Nanobody variants against Pediococcus RNA polymerase subunit epsilon

The target was DNA-directed RNA polymerase subunit epsilon from Pediococcus.

Target sequence: MIFKVLFQTAAESTPKRETTESIYLEAPTKEDAIQLVEDNTDYNIEFVEPLEGKSLEYEQQSVNYKLTKF

Starting nanobody, numbered sequentially along the chain: EVQLVESGGGLVQPGGSLRLSCAASGRPVSTFNLAWYRQAPGKGRELVAGINRDGITIYADSVKGRFTISRDNAKNTLYLQMNSLRPEDTAVYYCAAGGMLFPGSSLLDEEYYLYWGQGTLVTVSS

The predicted pose of the binder on its target:
Amino acid sequence: MIFKVLFQTAAESTPKRETTESIYLEAPTKEDAIQLVEDNTDYNIEFVEPLEGKSLEYEQQSVNYKLTKF
Amino acid sequence: EVQLVESGGGLVQPGGSLRLSCAASGRPVSTFNLAWYRQAPGKGRELVAGINRDGITIYADSVKGRFTISRDNAKNTLYLQMNSLRPEDTAVYYCAAGGMLFPGSSLLDEEYYLYWGQGTLVTVSS
Repeated sequence: MIFKVLFQTAAESTPKRETTESIYLEAPTKEDAIQLVEDNTDYNIEFVEPLEGKSLEYEQQSVNYKLTKF
Repeated sequence: EVQLVESGGGLVQPGGSLRLSCAASGRPVSTFNLAWYRQAPGKGRELVAGINRDGITIYADSVKGRFTISRDNAKNTLYLQMNSLRPEDTAVYYCAAGGMLFPGSSLLDEEYYLYWGQGTLVTVSS
């Protein structure tokens, strides 16, 4: 399953939409996706969204779409 | 790694009081919106109380006036003070933490939260 993970890299202040970054990764569950990011980064995770069907197709149309591998 | 660990549950008589603690590690509690949920035997998990980053609180109608949610940023701990306990408050109580709210998400939605503790049992019985 593909997950979109929203996060901050410098997390002392109130999170802002303009400083929120995203990555796409493959994991079996949301919990596995969270663990994968926790194990490999210092990111402050803000939101995790599963992508499938039309939502996944929409994101994959972006020229910047890329699966993150750790 | 973010971890949440609840404590303070136990057996108490109706009308009694308990204070639950949720010790967080790996990330300051000040970076989360936080909540207590509970799950009674055979029932779904329900929101009990929430507190956002700004300190604004919400409560389920069934606990208003009896329960108080609070946090201590210096101790990195979330609390639930439970007064005037009733048998229907018997449940496993869970601490939950989530990040920024996005359109279409809510502190009432279990799917919003990123991290959950393993729970602490509260039994209210004579």

All structures and outcomes here came from computed models and their interface scores, and none was measured experimentally.

Trial 1 made G104V and E111R in CDR3, and predicted affinity increased over the starting design. Neither Gly104 nor Val104 had a steady target contact, and Arg111 kept the backbone hydrogen bond that Glu111 had made to target Lys30. The contacts did not explain the gain. This variant became the template, the best design so far and the base for further changes.

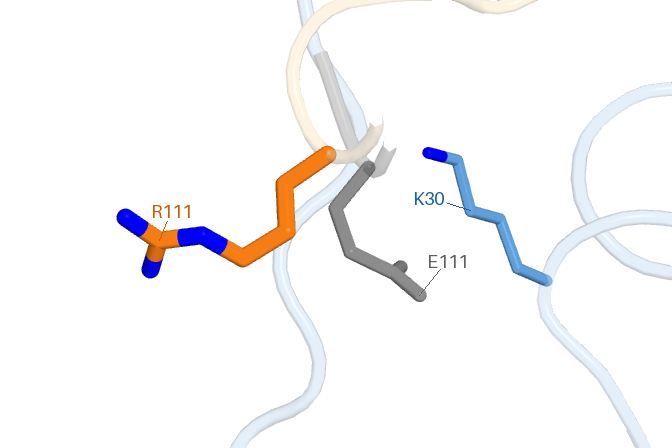
E111R beside target Lys30, with the old side chain in gray, the new one in orange and the target in blue. Each close-up shows one of several predicted models, with close polar atoms joined by dashes; the text counts only contacts that most of the models share.

Trial 2 combined G99K and F102N in CDR3 and was far inferior to the template by the score. Gly99 had only grazed target Glu46, while Phe102 had rested against target Phe47. The variant could not be placed reliably on the target. Crowding at 99 or loss of the aromatic contact could have been responsible.

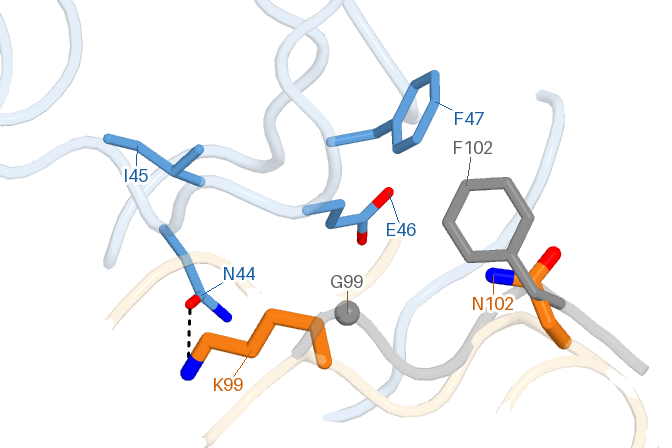
G99K and F102N with target Asn44, Ile45, Glu46 and Phe47.

With L101E in CDR3, trial 3 decreased predicted affinity. Leu101 had packed against target Pro15, Lys16 and Glu46, whereas Glu101 found no lasting partner. Binder Arg53 gained packing on target Pro15, and binder Met100 a backbone-to-backbone hydrogen bond with target Glu46, without making up the difference. A carboxylate probably suited this spot poorly because it offered less nonpolar surface and put negative charge near Glu46.

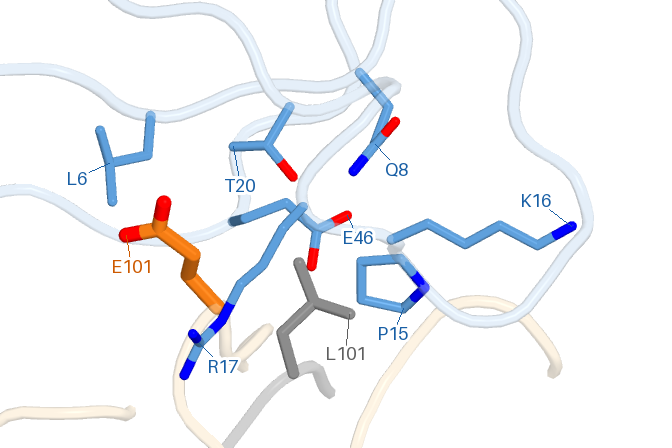
L101E with target Leu6, Gln8, Pro15, Lys16, Arg17, Thr20 and Glu46.

Trial 4, L114E and Y115M in CDR3, was predicted to destabilize the complex greatly. Leu114 had covered the target's helix residue Ile34 and its strand from Ile45 to Val48. Tyr115 had lain against target Ile34 and Glu38, hydrogen bonding to the latter. No dependable binding geometry emerged. A charge on that largely hydrophobic patch was probably costly, although the two changes were not separated.

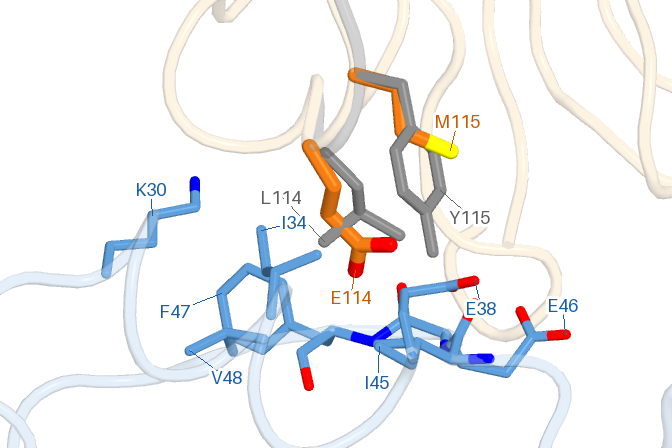
L114E and Y115M laid onto the template's pose, with target Lys30, Ile34, Glu38 and Ile45 to Val48.

Trial 5 introduced E110T and R111Y in CDR3 and left predicted affinity about the same. Thr110 lost the marginal contact of Glu110 with target Lys30. Tyr111 kept the backbone hydrogen bond to Lys30 and added packing against target Phe47. The extra contact brought no net benefit in this pair, so the template stayed as it was.

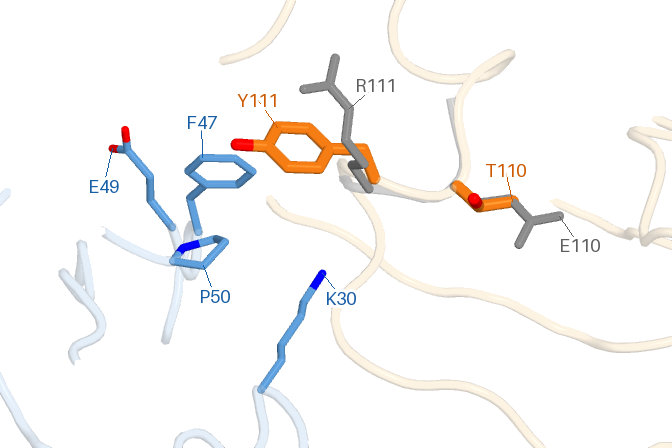
R111Y and E110T with target Lys30, Phe47, Glu49 and Pro50.

In trial 6, G99A alone sharply decreased predicted affinity. Ala99 made only glancing contact with target Ile45 and Glu46, but the effects spread. The binder lost the backbone hydrogen bond from framework Val2 to target Glu38, the salt bridge from Arg27 to target Glu46, and the packing of Met100 on target Pro15, with Met100 meeting target Phe47 instead. The loop may have needed glycine's small size or backbone freedom to seat properly.

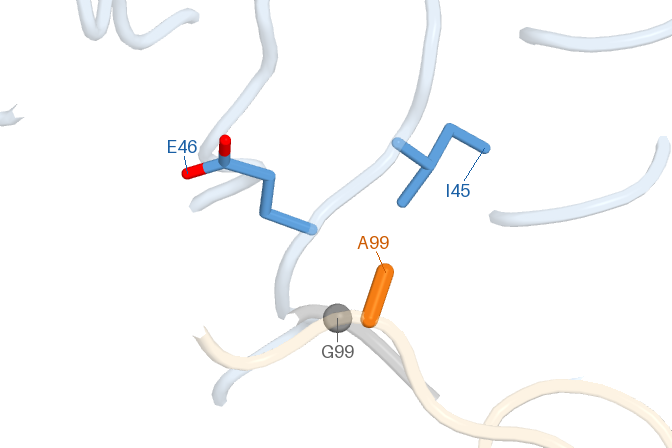
G99A with target Ile45 and Glu46.

Trial 7 paired L101D with D109E in CDR3 and was inferior by the score. Asp101 traded leucine's packing on target Pro15, Lys16 and Glu46 for a backbone hydrogen bond to target Arg17. Position 109 had no steady contact either way. Binder Arg53 gained a salt bridge to target Glu46, while binder Met100 moved from target Pro15 to Leu6 and paired with the Glu46 backbone. As with L101E, lost leucine packing was a likely cause.

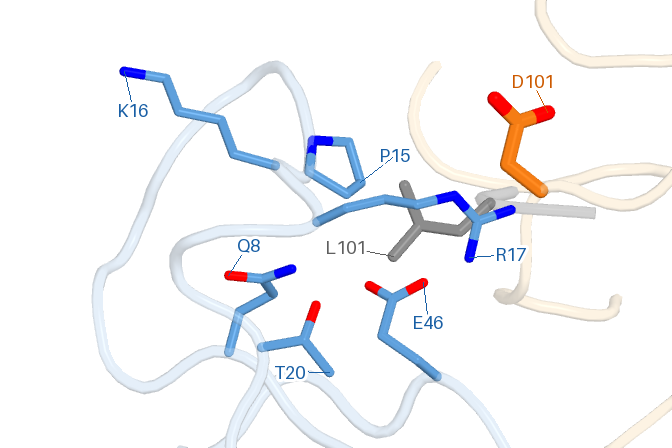
L101D with target Gln8, Pro15, Lys16, Arg17, Thr20 and Glu46.

Y115N, the only change in trial 8, was predicted to destabilize the complex severely. Tyr115 had supplied both packing against target Ile34 and Glu38 and a hydrogen bond to Glu38, and with asparagine the binder's placement became uncertain. Asparagine can hydrogen bond, but it presumably lacked the reach and broad ring surface needed along this helix.

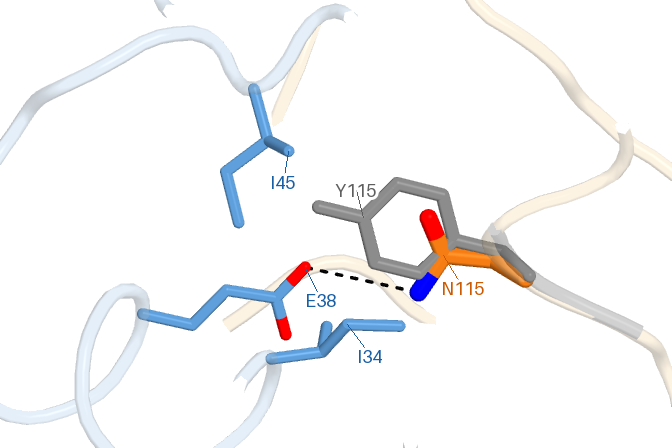
Y115N with target Ile34, Glu38 and Ile45.

Trial 9 made R27K in CDR1 together with Y115K, and predicted affinity decreased greatly. Arg27 had packed on target Asn44, hydrogen bonded to the Ile45 backbone and formed a salt bridge with Glu46. Lys27 merely brushed target Tyr43 and Asn44, suggesting that charge alone could not replace the guanidinium group. Lys115 swapped tyrosine's contacts for a salt bridge to target Glu38, and binder Val2 lost its bond to that residue. New contacts from binder Leu101 to target Thr20 and Glu46 did not compensate.

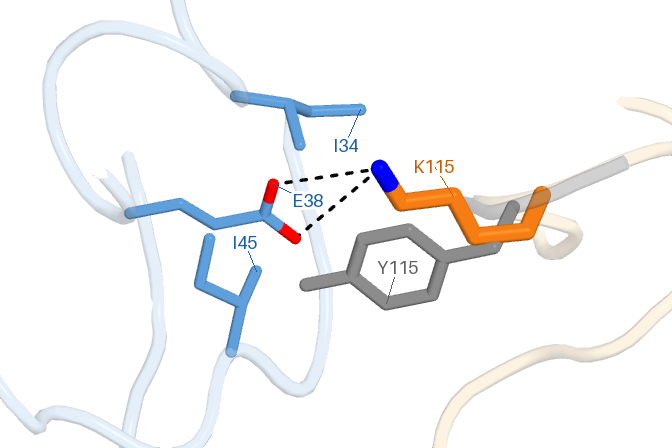
Y115K with target Ile34, Glu38 and Ile45.

Trial 10, R27W and T31Q in CDR1, was far inferior by the score. The model gave no trustworthy arrangement of the complex. Thr31 had scarcely reached target Ser13, so losing the contacts of Arg27 with target Asn44, Ile45 and Glu46 seemed the likelier cause. Tryptophan is bulky and cannot form a salt bridge.

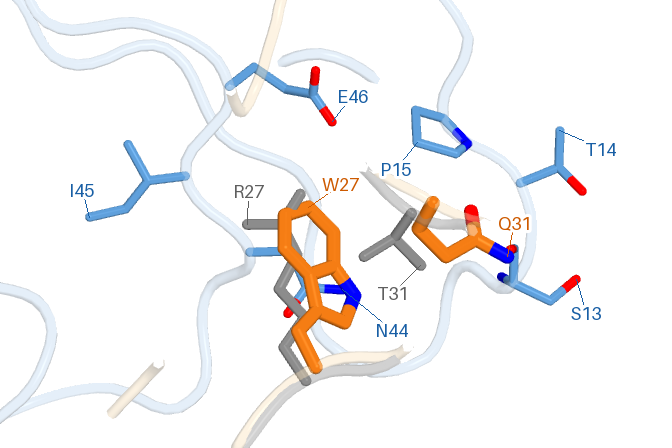
R27W and T31Q laid onto the template's pose, with target Ser13 to Pro15 and Asn44 to Glu46.

Trial 11 brought L101M and Y113H into CDR3, with essentially no change in predicted affinity. Met101 packed on target Thr20 and Glu46, where leucine had met Pro15, Lys16 and Glu46, and it added a backbone hydrogen bond to Glu46. His113 retained the backbone bond of Tyr113 to target Lys30. Another nonpolar side chain thus appeared acceptable at 101, but neither change was kept.

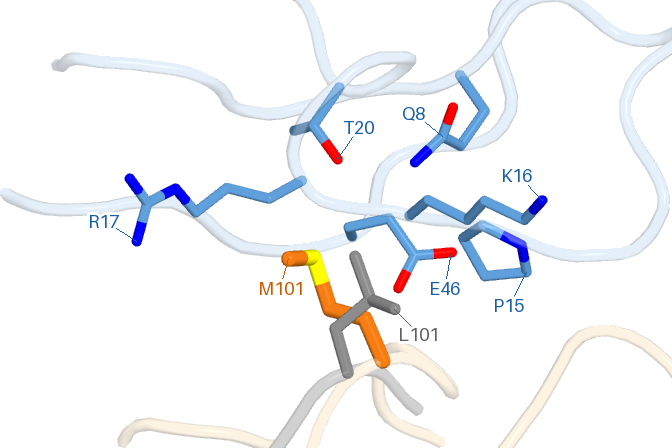
L101M with target Gln8, Pro15, Lys16, Arg17, Thr20 and Glu46.

Y113M by itself, in trial 12, was comparable to the template by the score. The hydrogen bond to target Lys30 survived again, as might be expected of a main-chain contact. Binder Leu101 gained a backbone bond to target Glu46 and binder Phe102 gained packing on target Leu6 and Arg17, while binder Arg27 lost its salt bridge. These shifts may have offset one another, and the template was retained.

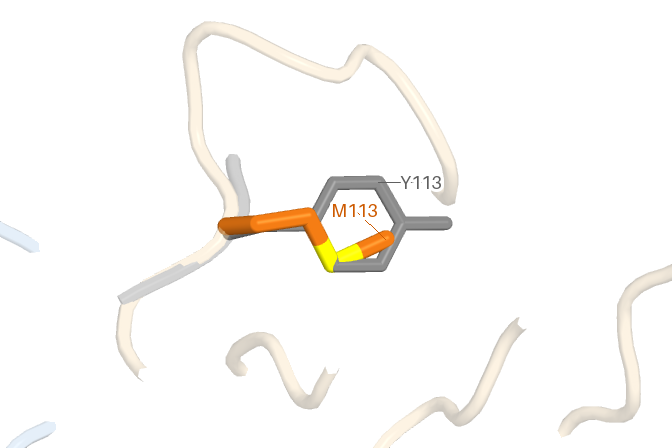
Y113M, with no target residue near enough to draw.

Trial 13 combined R27Y with R53Y in CDR2 and was predicted to destabilize the complex strongly. Arg53 had made only faint contact with target Thr14 and Pro15, whereas Arg27 had gripped the target strand from Asn44 to Glu46. The variant had no reliable docked position. The result fitted a need for arginine at 27, though a cost from Tyr53 could not be excluded.

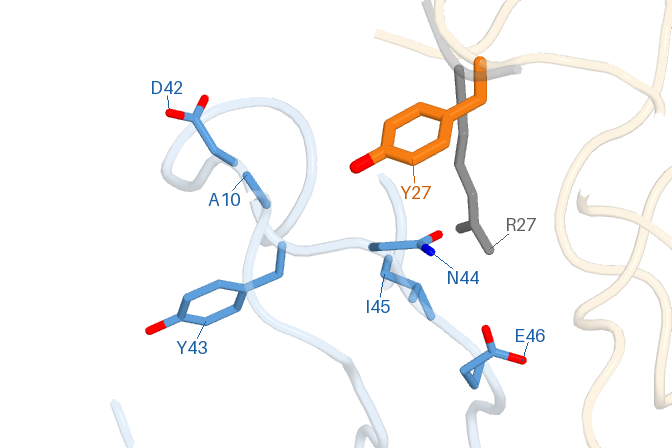
R27Y with target Ala10 and Asp42 to Glu46.

In trial 14, L101D and F102K decreased predicted affinity. Leu101 had packed on target Pro15, Lys16 and Glu46, and Phe102 on target Phe47, but neither charged replacement held a steady contact. Binder Met100 also left target Pro15, while binder Arg53 gained a salt bridge to target Glu46. That ion pair was apparently a poor exchange for the nonpolar packing.

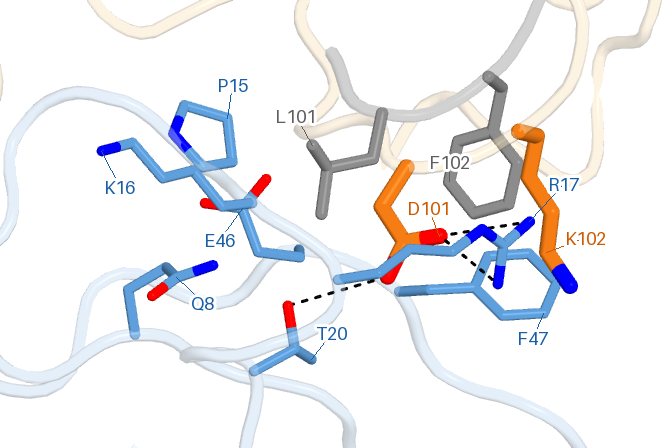
L101D and F102K with target Gln8, Pro15, Lys16, Arg17, Thr20, Glu46 and Phe47.

In trial 15, M100G in CDR3 increased predicted affinity. Gly100 gave up methionine's packing on target Pro15 but kept the backbone hydrogen bond to target Glu46. Binder Arg53 now packed on Pro15, and binder Leu101 reached target Thr20. Removing the side chain may have let these neighbors settle closer to the target. The variant became the template.

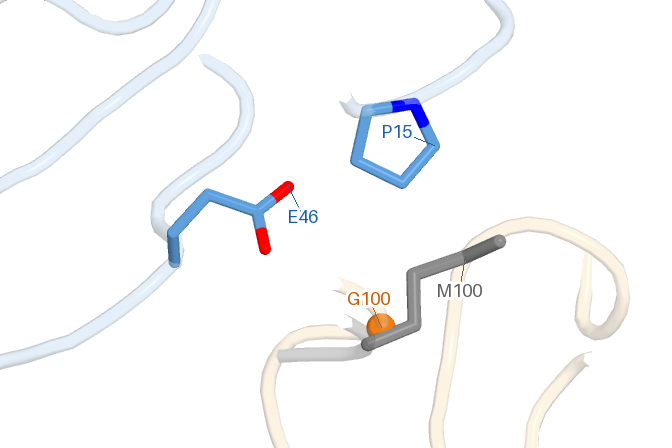
M100G with target Pro15 and Glu46.

Trial 16 made R53K and Y113I and was superior to that template by the score. Lys53 lay against both Thr14 and Pro15 of the target loop, where arginine had packed only on Pro15, and Ile113 kept the backbone bond to target Lys30. A backbone bond to target Glu46 was lost at binder Gly99 and gained at Leu101, while binder Leu101 and Leu114 lost packing on target Thr20 and Val48, respectively. A closer fit to the loop was a plausible reason, but neither change was tested alone. Both were carried forward.

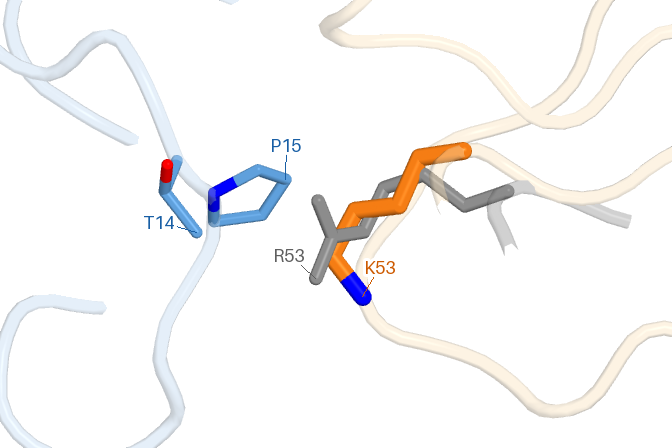
R53K with target Thr14 and Pro15.

Trial 17 paired R27Y with Y112L in CDR3, and predicted affinity decreased steeply. In the template, Arg27 still held target Asn44, Ile45 and Glu46, and Tyr112 leaned on target Phe47. No convincing complex was obtained. This matched the other Arg27 replacements, although losing the ring at 112 may have contributed.

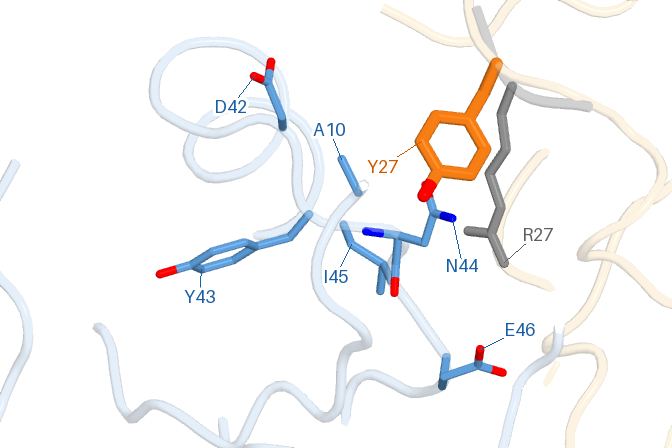
R27Y laid onto the template's pose, with target Ala10 and Asp42 to Glu46.

Trial 18, L101D with R111L, was predicted to destabilize the complex greatly. Leu101 had by then spanned target Pro15, Lys16, Arg17 and Glu46, with a backbone bond to Glu46, while Arg111 had bonded to target Lys30 through its backbone. The variant's position on the target was unresolved. Aspartate at 101 was again suspect, but the larger loss could have reflected Leu111 or the altered template.

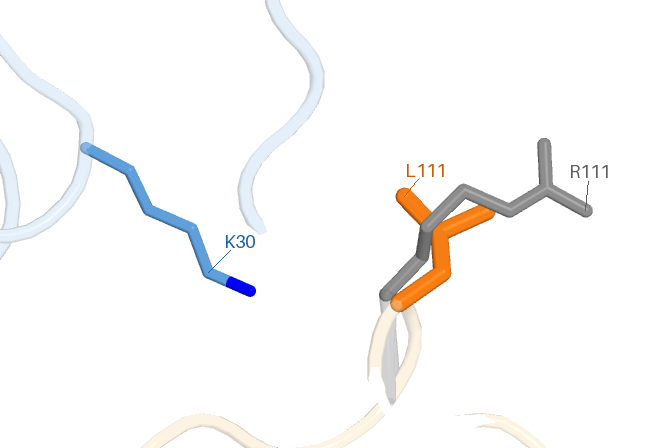
R111L laid onto the template's pose, with target Lys30.

The best design overall was that of trial 16, carrying R53K, M100G, G104V, E111R and Y113I. It was far superior to the start by the score, and its interface was predicted with confidence.

Final sequence: EVQLVESGGGLVQPGGSLRLSCAASGRPVSTFNLAWYRQAPGKGRELVAGINKDGITIYADSVKGRFTISRDNAKNTLYLQMNSLRPEDTAVYYCAAGGGLFPVSSLLDERYILYWGQGTLVTVSS

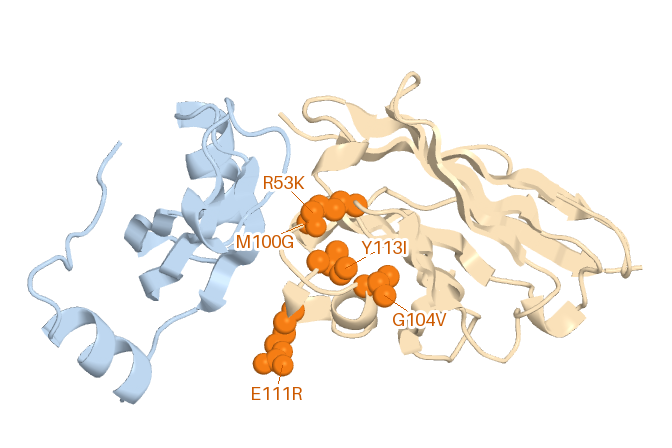
The whole final complex, with the target in pale blue, the binder in pale orange and side chains that differ from the start as orange spheres.

The predictions favored a binder that covered the target strand from Asn44 to Phe47 and the helix face at Ile34 and Glu38. On the binder, that meant tyrosine at 115 for packing and hydrogen bonding on the helix, and a nonpolar side chain such as leucine or methionine at 101, beside target Glu46. Arginine at 27, a hydrophobic leucine at 114, and aromatic rings at 102 and 112 against target Phe47 also appeared to carry the interface, although these were only changed in pairs.

Glycine was preferred to alanine at binder position 99 and to methionine at 100, and the best design placed lysine at 53 against target Thr14 and Pro15. Binder positions 111 and 113 held target Lys30 through the backbone and accepted several side chains. The predictions argued against acidic residues at 101, added bulk at 99, charge on the hydrophobic patch under 114, and replacing binder Arg27 or Tyr115. Variants that gained a salt bridge while giving up established packing were consistently inferior by the score.